Nanobody substitutions against a rhomboid protein

The target is the rhomboid protein membrane-associated serine peptidase of Brochothrix campestris, possibly a single domain of it.

Target sequence: MVGVIEKNNYNDYVSDFLLGTIEFQKGNHAAAITALERAIAQEPNFPEAFYNLALVHQADGNRLKAIAAAKQASAQSSDASYKALYEKLNESN

Starting nanobody, numbered sequentially rather than by an antibody scheme: QVKLEESGGGLVQAGGSLRLSCAASERIEDYYYLAWFRQAPGAEREFVAVIRWSGGKTYYADSVKGRFTISRDNAKVTVYLQMNNLKREDTAVYFCAVIGPDPSRPFPPPRFYWGQGTQVTVSS

Predicted structure:
Amino acid sequence: MVGVIEKNNYNDYVSDFLLGTIEFQKGNHAAAITALERAIAQEPNFPEAFYNLALVHQADGNRLKAIAAAKQASAQSSDASYKALYEKLNESN
Amino acid sequence: QVKLEESGGGLVQAGGSLRLSCAASERIEDYYYLAWFRQAPGAEREFVAVIRWSGGKTYYADSVKGRFTISRDNAKVTVYLQMNNLKREDTAVYFCAVIGPDPSRPFPPPRFYWGQGTQVTVSS
Repeated sequence: MVGVIEKNNYNDYVSDFLLGTIEFQKGNHAAAITALERAIAQEPNFPEAFYNLALVHQADGNRLKAIAAAKQASAQSSDASYKALYEKLNESN
Repeated sequence: QVKLEESGGGLVQAGGSLRLSCAASERIEDYYYLAWFRQAPGAEREFVAVIRWSGGKTYYADSVKGRFTISRDNAKVTVYLQMNNLKREDTAVYFCAVIGPDPSRPFPPPRFYWGQGTQVTVSS
């Protein structure tokens, strides 16, 4: 019973982040990226959205975009896992 | 993996109030968002309310704004939904959710983690 996020009449960055999260969980990488980028455009200080975006790009095989998004998440938060993700992605070939 | 258990549903007359609770098996401060969704018979699950863990900012669906309030307790294991001035259209199964990576695993993607739901029925 997987929920579908219904259209939210609020034009807010949280709803776009939630949509991006559910689309990623469904395997719809392009839709997830679009939603997460819209969330970030509305709220550029959004480390969990950049973290999610990094993982979508990694799953989509776009290493350079994954590194860039992980760098942003790491720069915006002291969460050790964000820095660790950035370092892992940046070191892998 | 967090497990969520909803309670507080039931039968209530229109205009009445209910308070839903959602108990988590572990501290929920490690997730990004805590939310309530609902699903009416024959419908898709729809957003009701969300609270961002960091900073506590809340967002509501237009249909419930001003009538419903999402909150969390200081012990960081319970999420609440206060529902006032209930209407027949609020009849649904209500689901608690947390959104974020599994804090016990390295680099998991953020996901929805769902409870099993609690029935709310509003009679006229």

However plausible they look, all structures and binding effects here are predictions, not measurements.

1. Binder R52 in CDR2 forms a salt bridge with target E48, and F107 in CDR3 rests against target A84, L85 and K88. What does R52Y/F107Q do? Predicted affinity decreases sharply, and the starting design remains the running best. No reliable pose emerges, so the loss of charge cannot be separated from the loss of nonpolar contact.

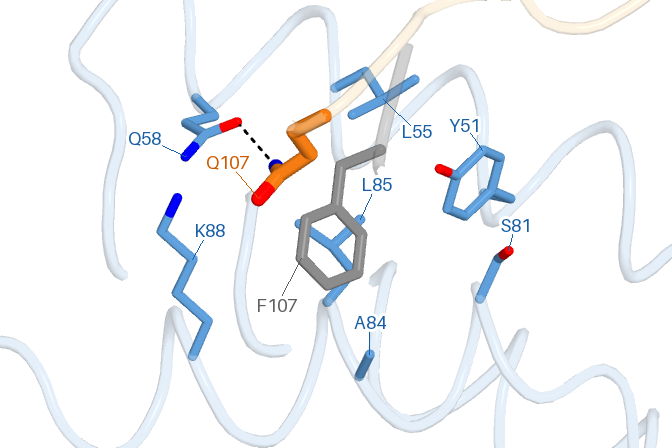
F107Q near target A84, L85 and K88, with the old side chain gray, the new one orange and target residues blue. Here and below, any dashes link polar atoms that lie close in one sampled model; a bond that most other predictions lack is treated as absent in the text.

2. In CDR3, binder P110 lies against target Y51 and N52. How does P110L fare? Predicted affinity increases, making this candidate the running best. Leucine contacts target F17, E48 and N52, and its backbone hydrogen-bonds to N52. It probably benefits from longer reach and from the backbone NH that proline lacks.

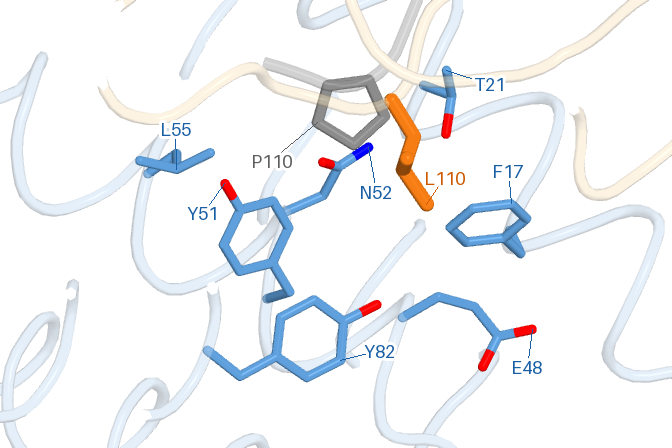
P110L with target F17, E48, Y51 and N52.

3. Binder Y33 in CDR1 touches target V14 and F17 and hydrogen-bonds to E48. What follows from Y33F? Predicted affinity holds about level, and tyrosine stays. Phenylalanine contacts target V14, F17, F46 and E48, suggesting that ring packing can make up for the missing hydroxyl.

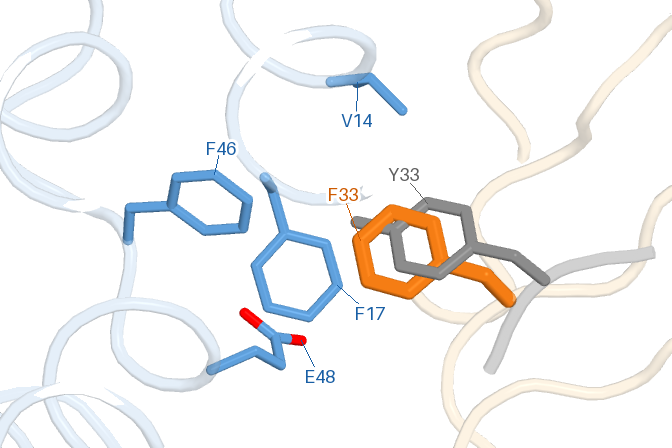
Y33F with target V14, F17, F46 and E48.

4. The backbone of binder P108 in CDR3 hydrogen-bonds to target Y51. What happens with P108G? Predicted affinity increases, and glycine is carried forward. The bond persists, while binder Y32, Y33 and L110 gain contacts with target Y82, E48 and Y51, respectively. A more flexible loop may let the binder settle closer.

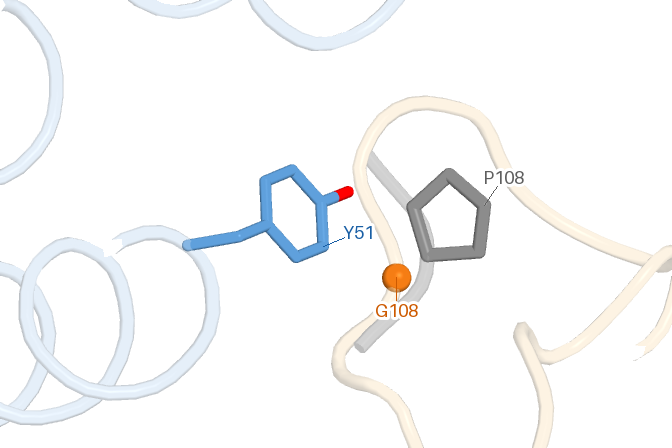
P108G beside target Y51.

5. Binder D30 in CDR1 has no consistent target contact, while F107 still meets target A84, L85 and K88. Where does D30R/F107L lead? To an increase in predicted affinity, and both substitutions join the running best. R30 also lacks a lasting partner. L107 lies against target S81 and A84, with a backbone hydrogen bond to Y51. The smaller side chain may seat the loop better, though this candidate cannot apportion the credit.

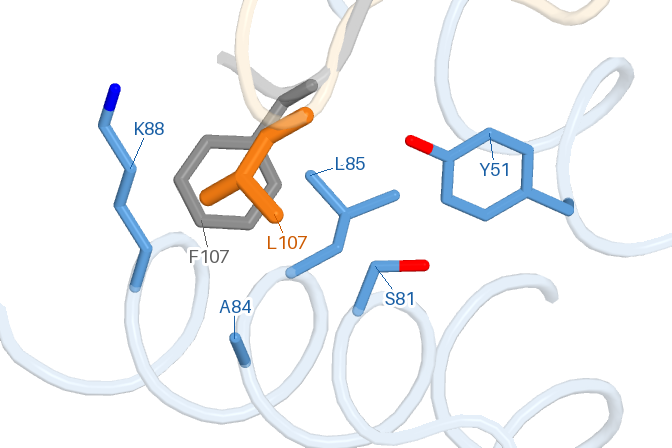
F107L with target Y51, S81, A84, L85 and K88.

6. With binder L107 against target S81 and A84 and bonded to Y51, what is the effect of L107K? Predicted affinity decreases steeply, so leucine stays. Lysine keeps the backbone bond but loses the packing. A positive charge likely suits this patch poorly, with alanine to cover and target K88 nearby.

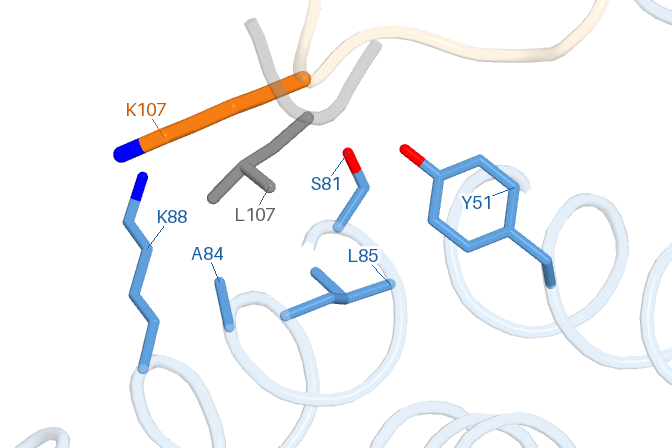
L107K with target Y51, S81, A84 and K88.

7. Binder Y33 meets target V14, F17 and E48, while Y59 in CDR2 touches target D12, Y13 and V14, hydrogen-bonding to Y13. How does Y33F/Y59K compare? Predicted affinity is essentially unchanged, and neither substitution is kept. The pose shifts, with F33 against target F17, F46 and E48, and K59 against Y13 alone. New contacts, including binder Y32 with target D79 and Y82, may offset the losses.

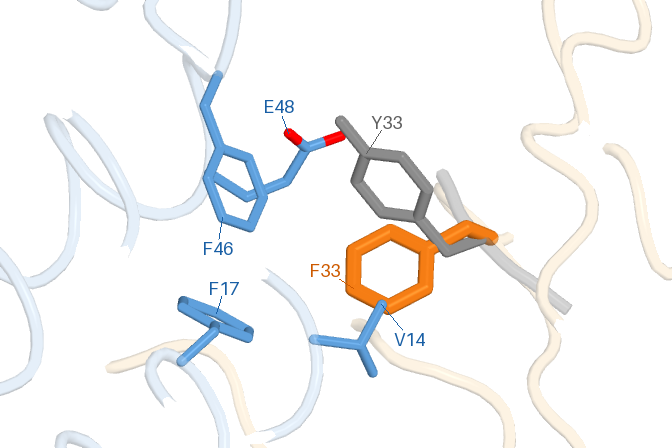
Y33F with target V14, F17, F46 and E48, the old binder overlaid on the new pose.

8. In CDR1, binder Y32 touches target E48 and hydrogen-bonds to D79, while R111 in CDR3 lies against target Q25. What comes of Y32F/R111Q? Predicted affinity decreases, leaving the running best in place. The E48 and Q25 contacts survive, but phenylalanine has no hydroxyl to offer D79. Either that lost bond or the lost arginine could be responsible.

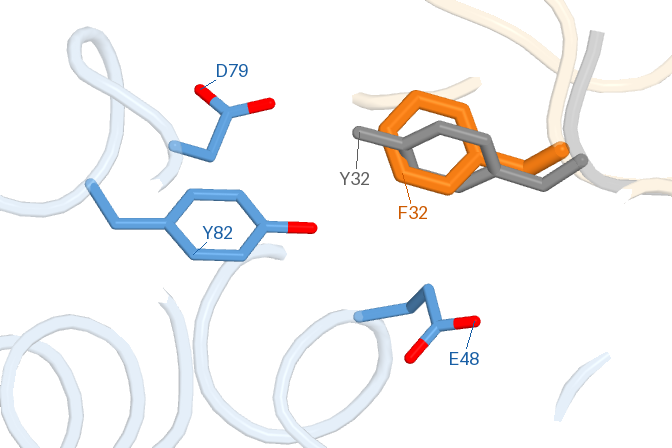
Y32F with target E48, D79 and Y82.

9. Binder L107 contacts target Y51, S81 and A84, and L110 contacts target E48, Y51 and N52. What if L107F/L110P restores the original residues? A large decrease in predicted affinity follows, and both leucines stay. F107 returns to target A84, L85 and K88, while P110 touches T21 and N52. Both positions lose their backbone hydrogen bonds, which plausibly loosens the hold of CDR3.

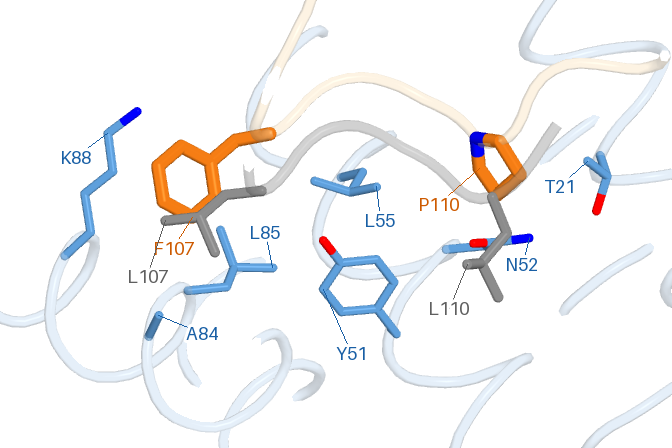
L107F/L110P with target T21, Y51, N52, A84, L85 and K88.

10. Binder R111 rests against target Q25. What does R111S do? Predicted affinity decreases, so arginine is retained. Serine still touches Q25, and local contacts do not explain the result, although binder framework residues E46 and A61 lose touch with target N9. Arginine's length or charge may matter, which would also fit candidate 8.

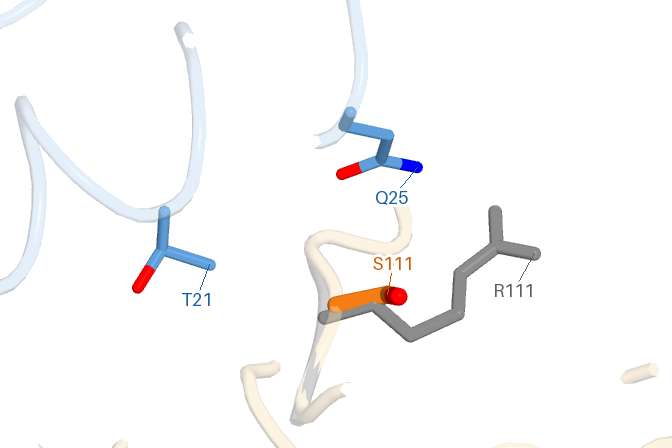
R111S with target T21 and Q25.

11. Binder Y33 contacts target V14, F17 and E48. F112 in CDR3 covers target L18, T21 and I22, with a backbone hydrogen bond to Q25. How does Y33I/F112L turn out? Predicted affinity decreases greatly, and the candidate is dropped. I33 touches only target F17 and F46, and L112 keeps just I22 and the Q25 bond. Smaller aliphatic side chains probably cover this largely nonpolar helix less well, though their separate costs are unknown.

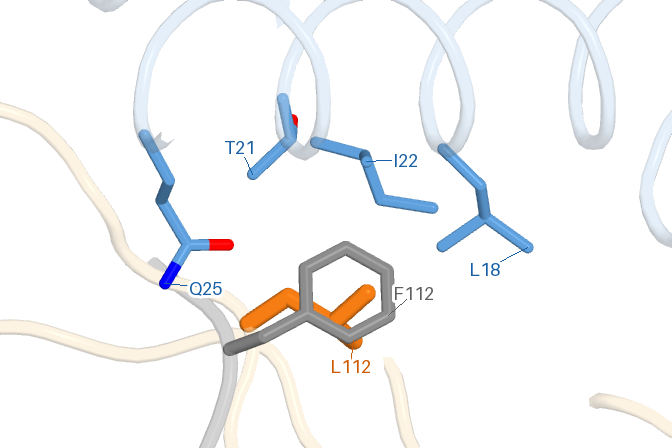
F112L with target L18, T21, I22 and Q25.

12. Neither binder W53 in CDR2 nor P101 in CDR3 makes a lasting target contact in the running best. What results from W53R/P101R? Predicted affinity increases, and both arginines are carried forward. R53 only grazes target D79, whereas R101 lies against target Y51 and hydrogen-bonds to Y51 and S81. These contacts make R101 the likelier contributor, but neither substitution is tested alone.

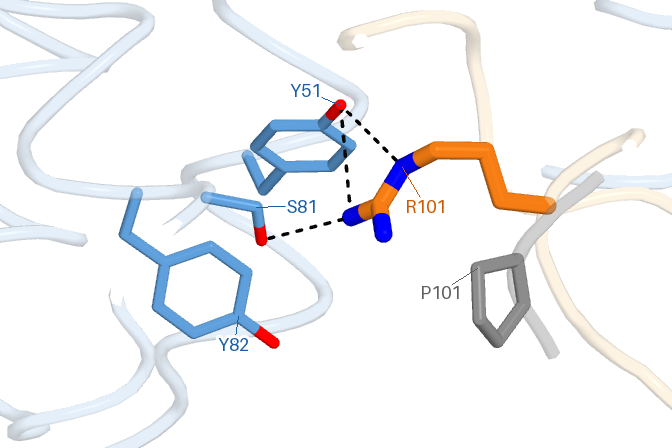
P101R with target Y51, S81 and Y82.

13. Binder L107 still touches target S81 and A84 and bonds to Y51. What does L107F do by itself? Predicted affinity decreases, so leucine remains. The ring again meets target A84, L85 and K88, and the backbone bond disappears. A new salt bridge from binder R101 to target D79 apparently fails to compensate. With candidate 6, this suggests that position 107 favors a nonpolar side chain of moderate size.

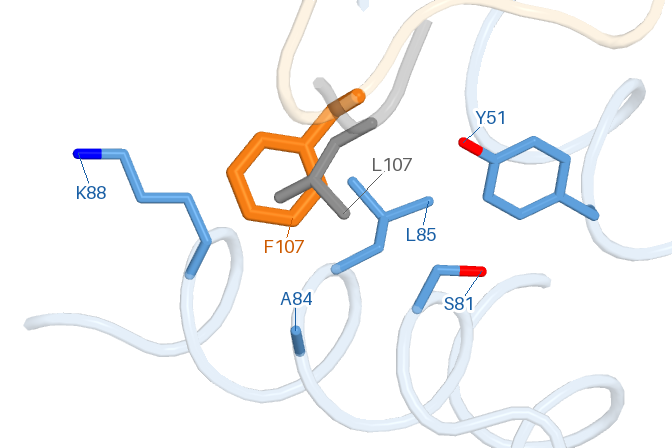
L107F with target Y51, S81, A84, L85 and K88.

14. Binder G108 bonds to target Y51 through its backbone, and F112 meets target L18, T21, I22 and Q25. What is the outcome of G108R/F112L? Predicted affinity decreases, and the running best stands. R108 keeps the Y51 bond, but neighboring L107 loses its own. L112 retains target T21, I22 and Q25 but misses L18. Reduced loop freedom, thinner packing or both could account for this.

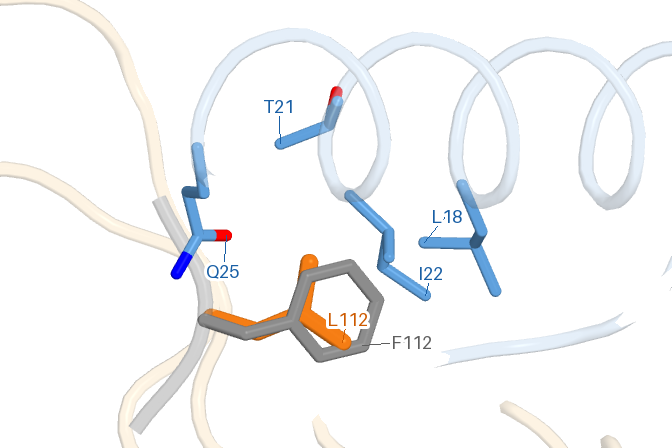
F112L with target L18, T21, I22 and Q25.

15. Binder R101 lies against target Y51 and hydrogen-bonds to Y51 and S81. How does R101K compare? Predicted affinity stays about the same, and arginine is kept. Lysine preserves the Y51 packing and S81 bond, exchanging the Y51 hydrogen bond for a salt bridge with target D79. Either long, positive side chain seems to suit the site.

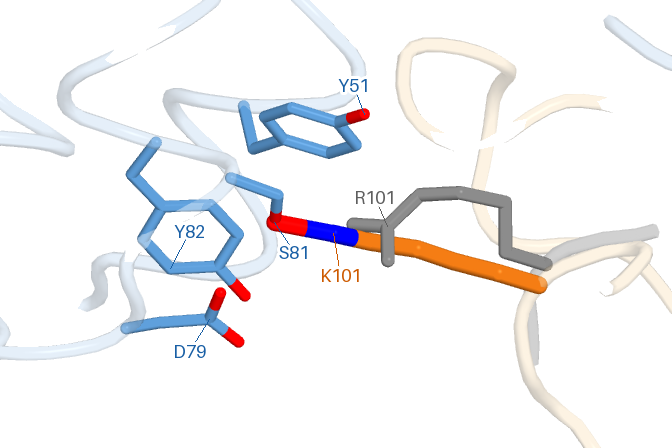
R101K with target Y51, D79 and S81.

16. Binder R52 touches target F46 and forms a salt bridge with E48, while Y59 contacts target Y13 and V14, hydrogen-bonding to Y13. What does R52I/Y59V bring? A decrease in predicted affinity, so neither is adopted. I52 touches target V14, and V59 touches Y10, D12 and V14, but both polar links are gone. Since candidate 7 tolerates a change at 59, the salt bridge is the likelier loss to matter, though this remains unproven.

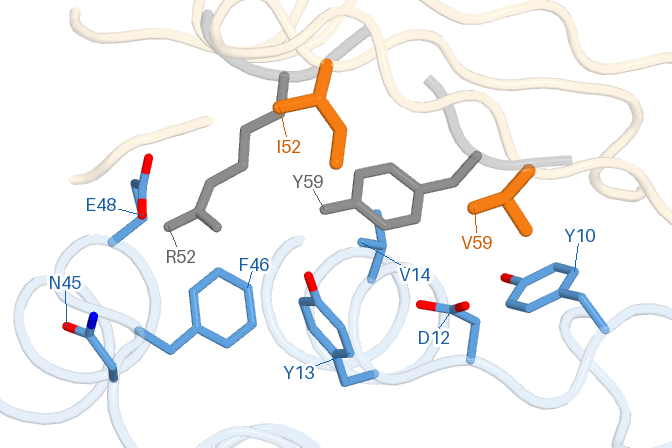
R52I/Y59V with target Y10, D12, Y13, V14, F46 and E48.

The overall best is candidate 12, which carries D30R/W53R/P101R/F107L/P108G/P110L. Its predicted affinity is far higher than that of the starting design, and its interface is modelled with confidence.

Final sequence: QVKLEESGGGLVQAGGSLRLSCAASERIERYYYLAWFRQAPGAEREFVAVIRRSGGKTYYADSVKGRFTISRDNAKVTVYLQMNNLKREDTAVYFCAVIGRDPSRPLGPLRFYWGQGTQVTVSS

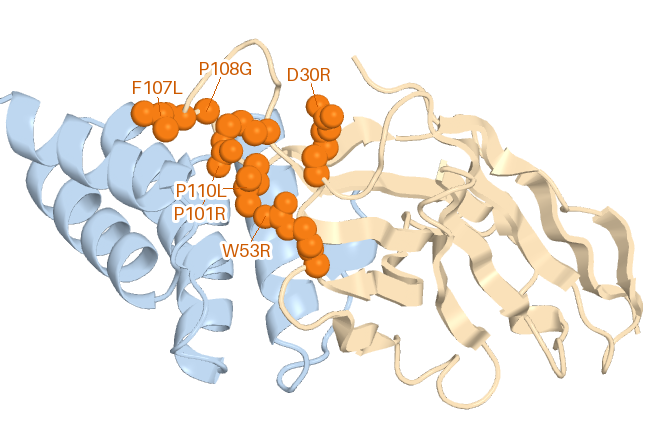
The final complex, with the target pale blue, the binder pale orange and side chains that differ from the start as orange spheres.

The predictions favor a binder whose CDR3 gathers around target Y51 and N52. That means leucine at 107 and 110, with backbones free to hydrogen-bond, flexible glycine at 108, and arginine or lysine at 101 reaching target S81. Arginine is preferred at 111, beside target Q25, and either tyrosine or phenylalanine serves at 33, against target F17. Evidence from paired substitutions, which is less certain, supports keeping binder F112 over target L18, T21 and I22, R52 opposite target E48, and Y32 bonded to target D79. The predictions argue against lysine or phenylalanine at 107, proline at 108 or 110, serine at 111, and, more tentatively, replacing the rings at 33 and 112 with smaller aliphatic side chains.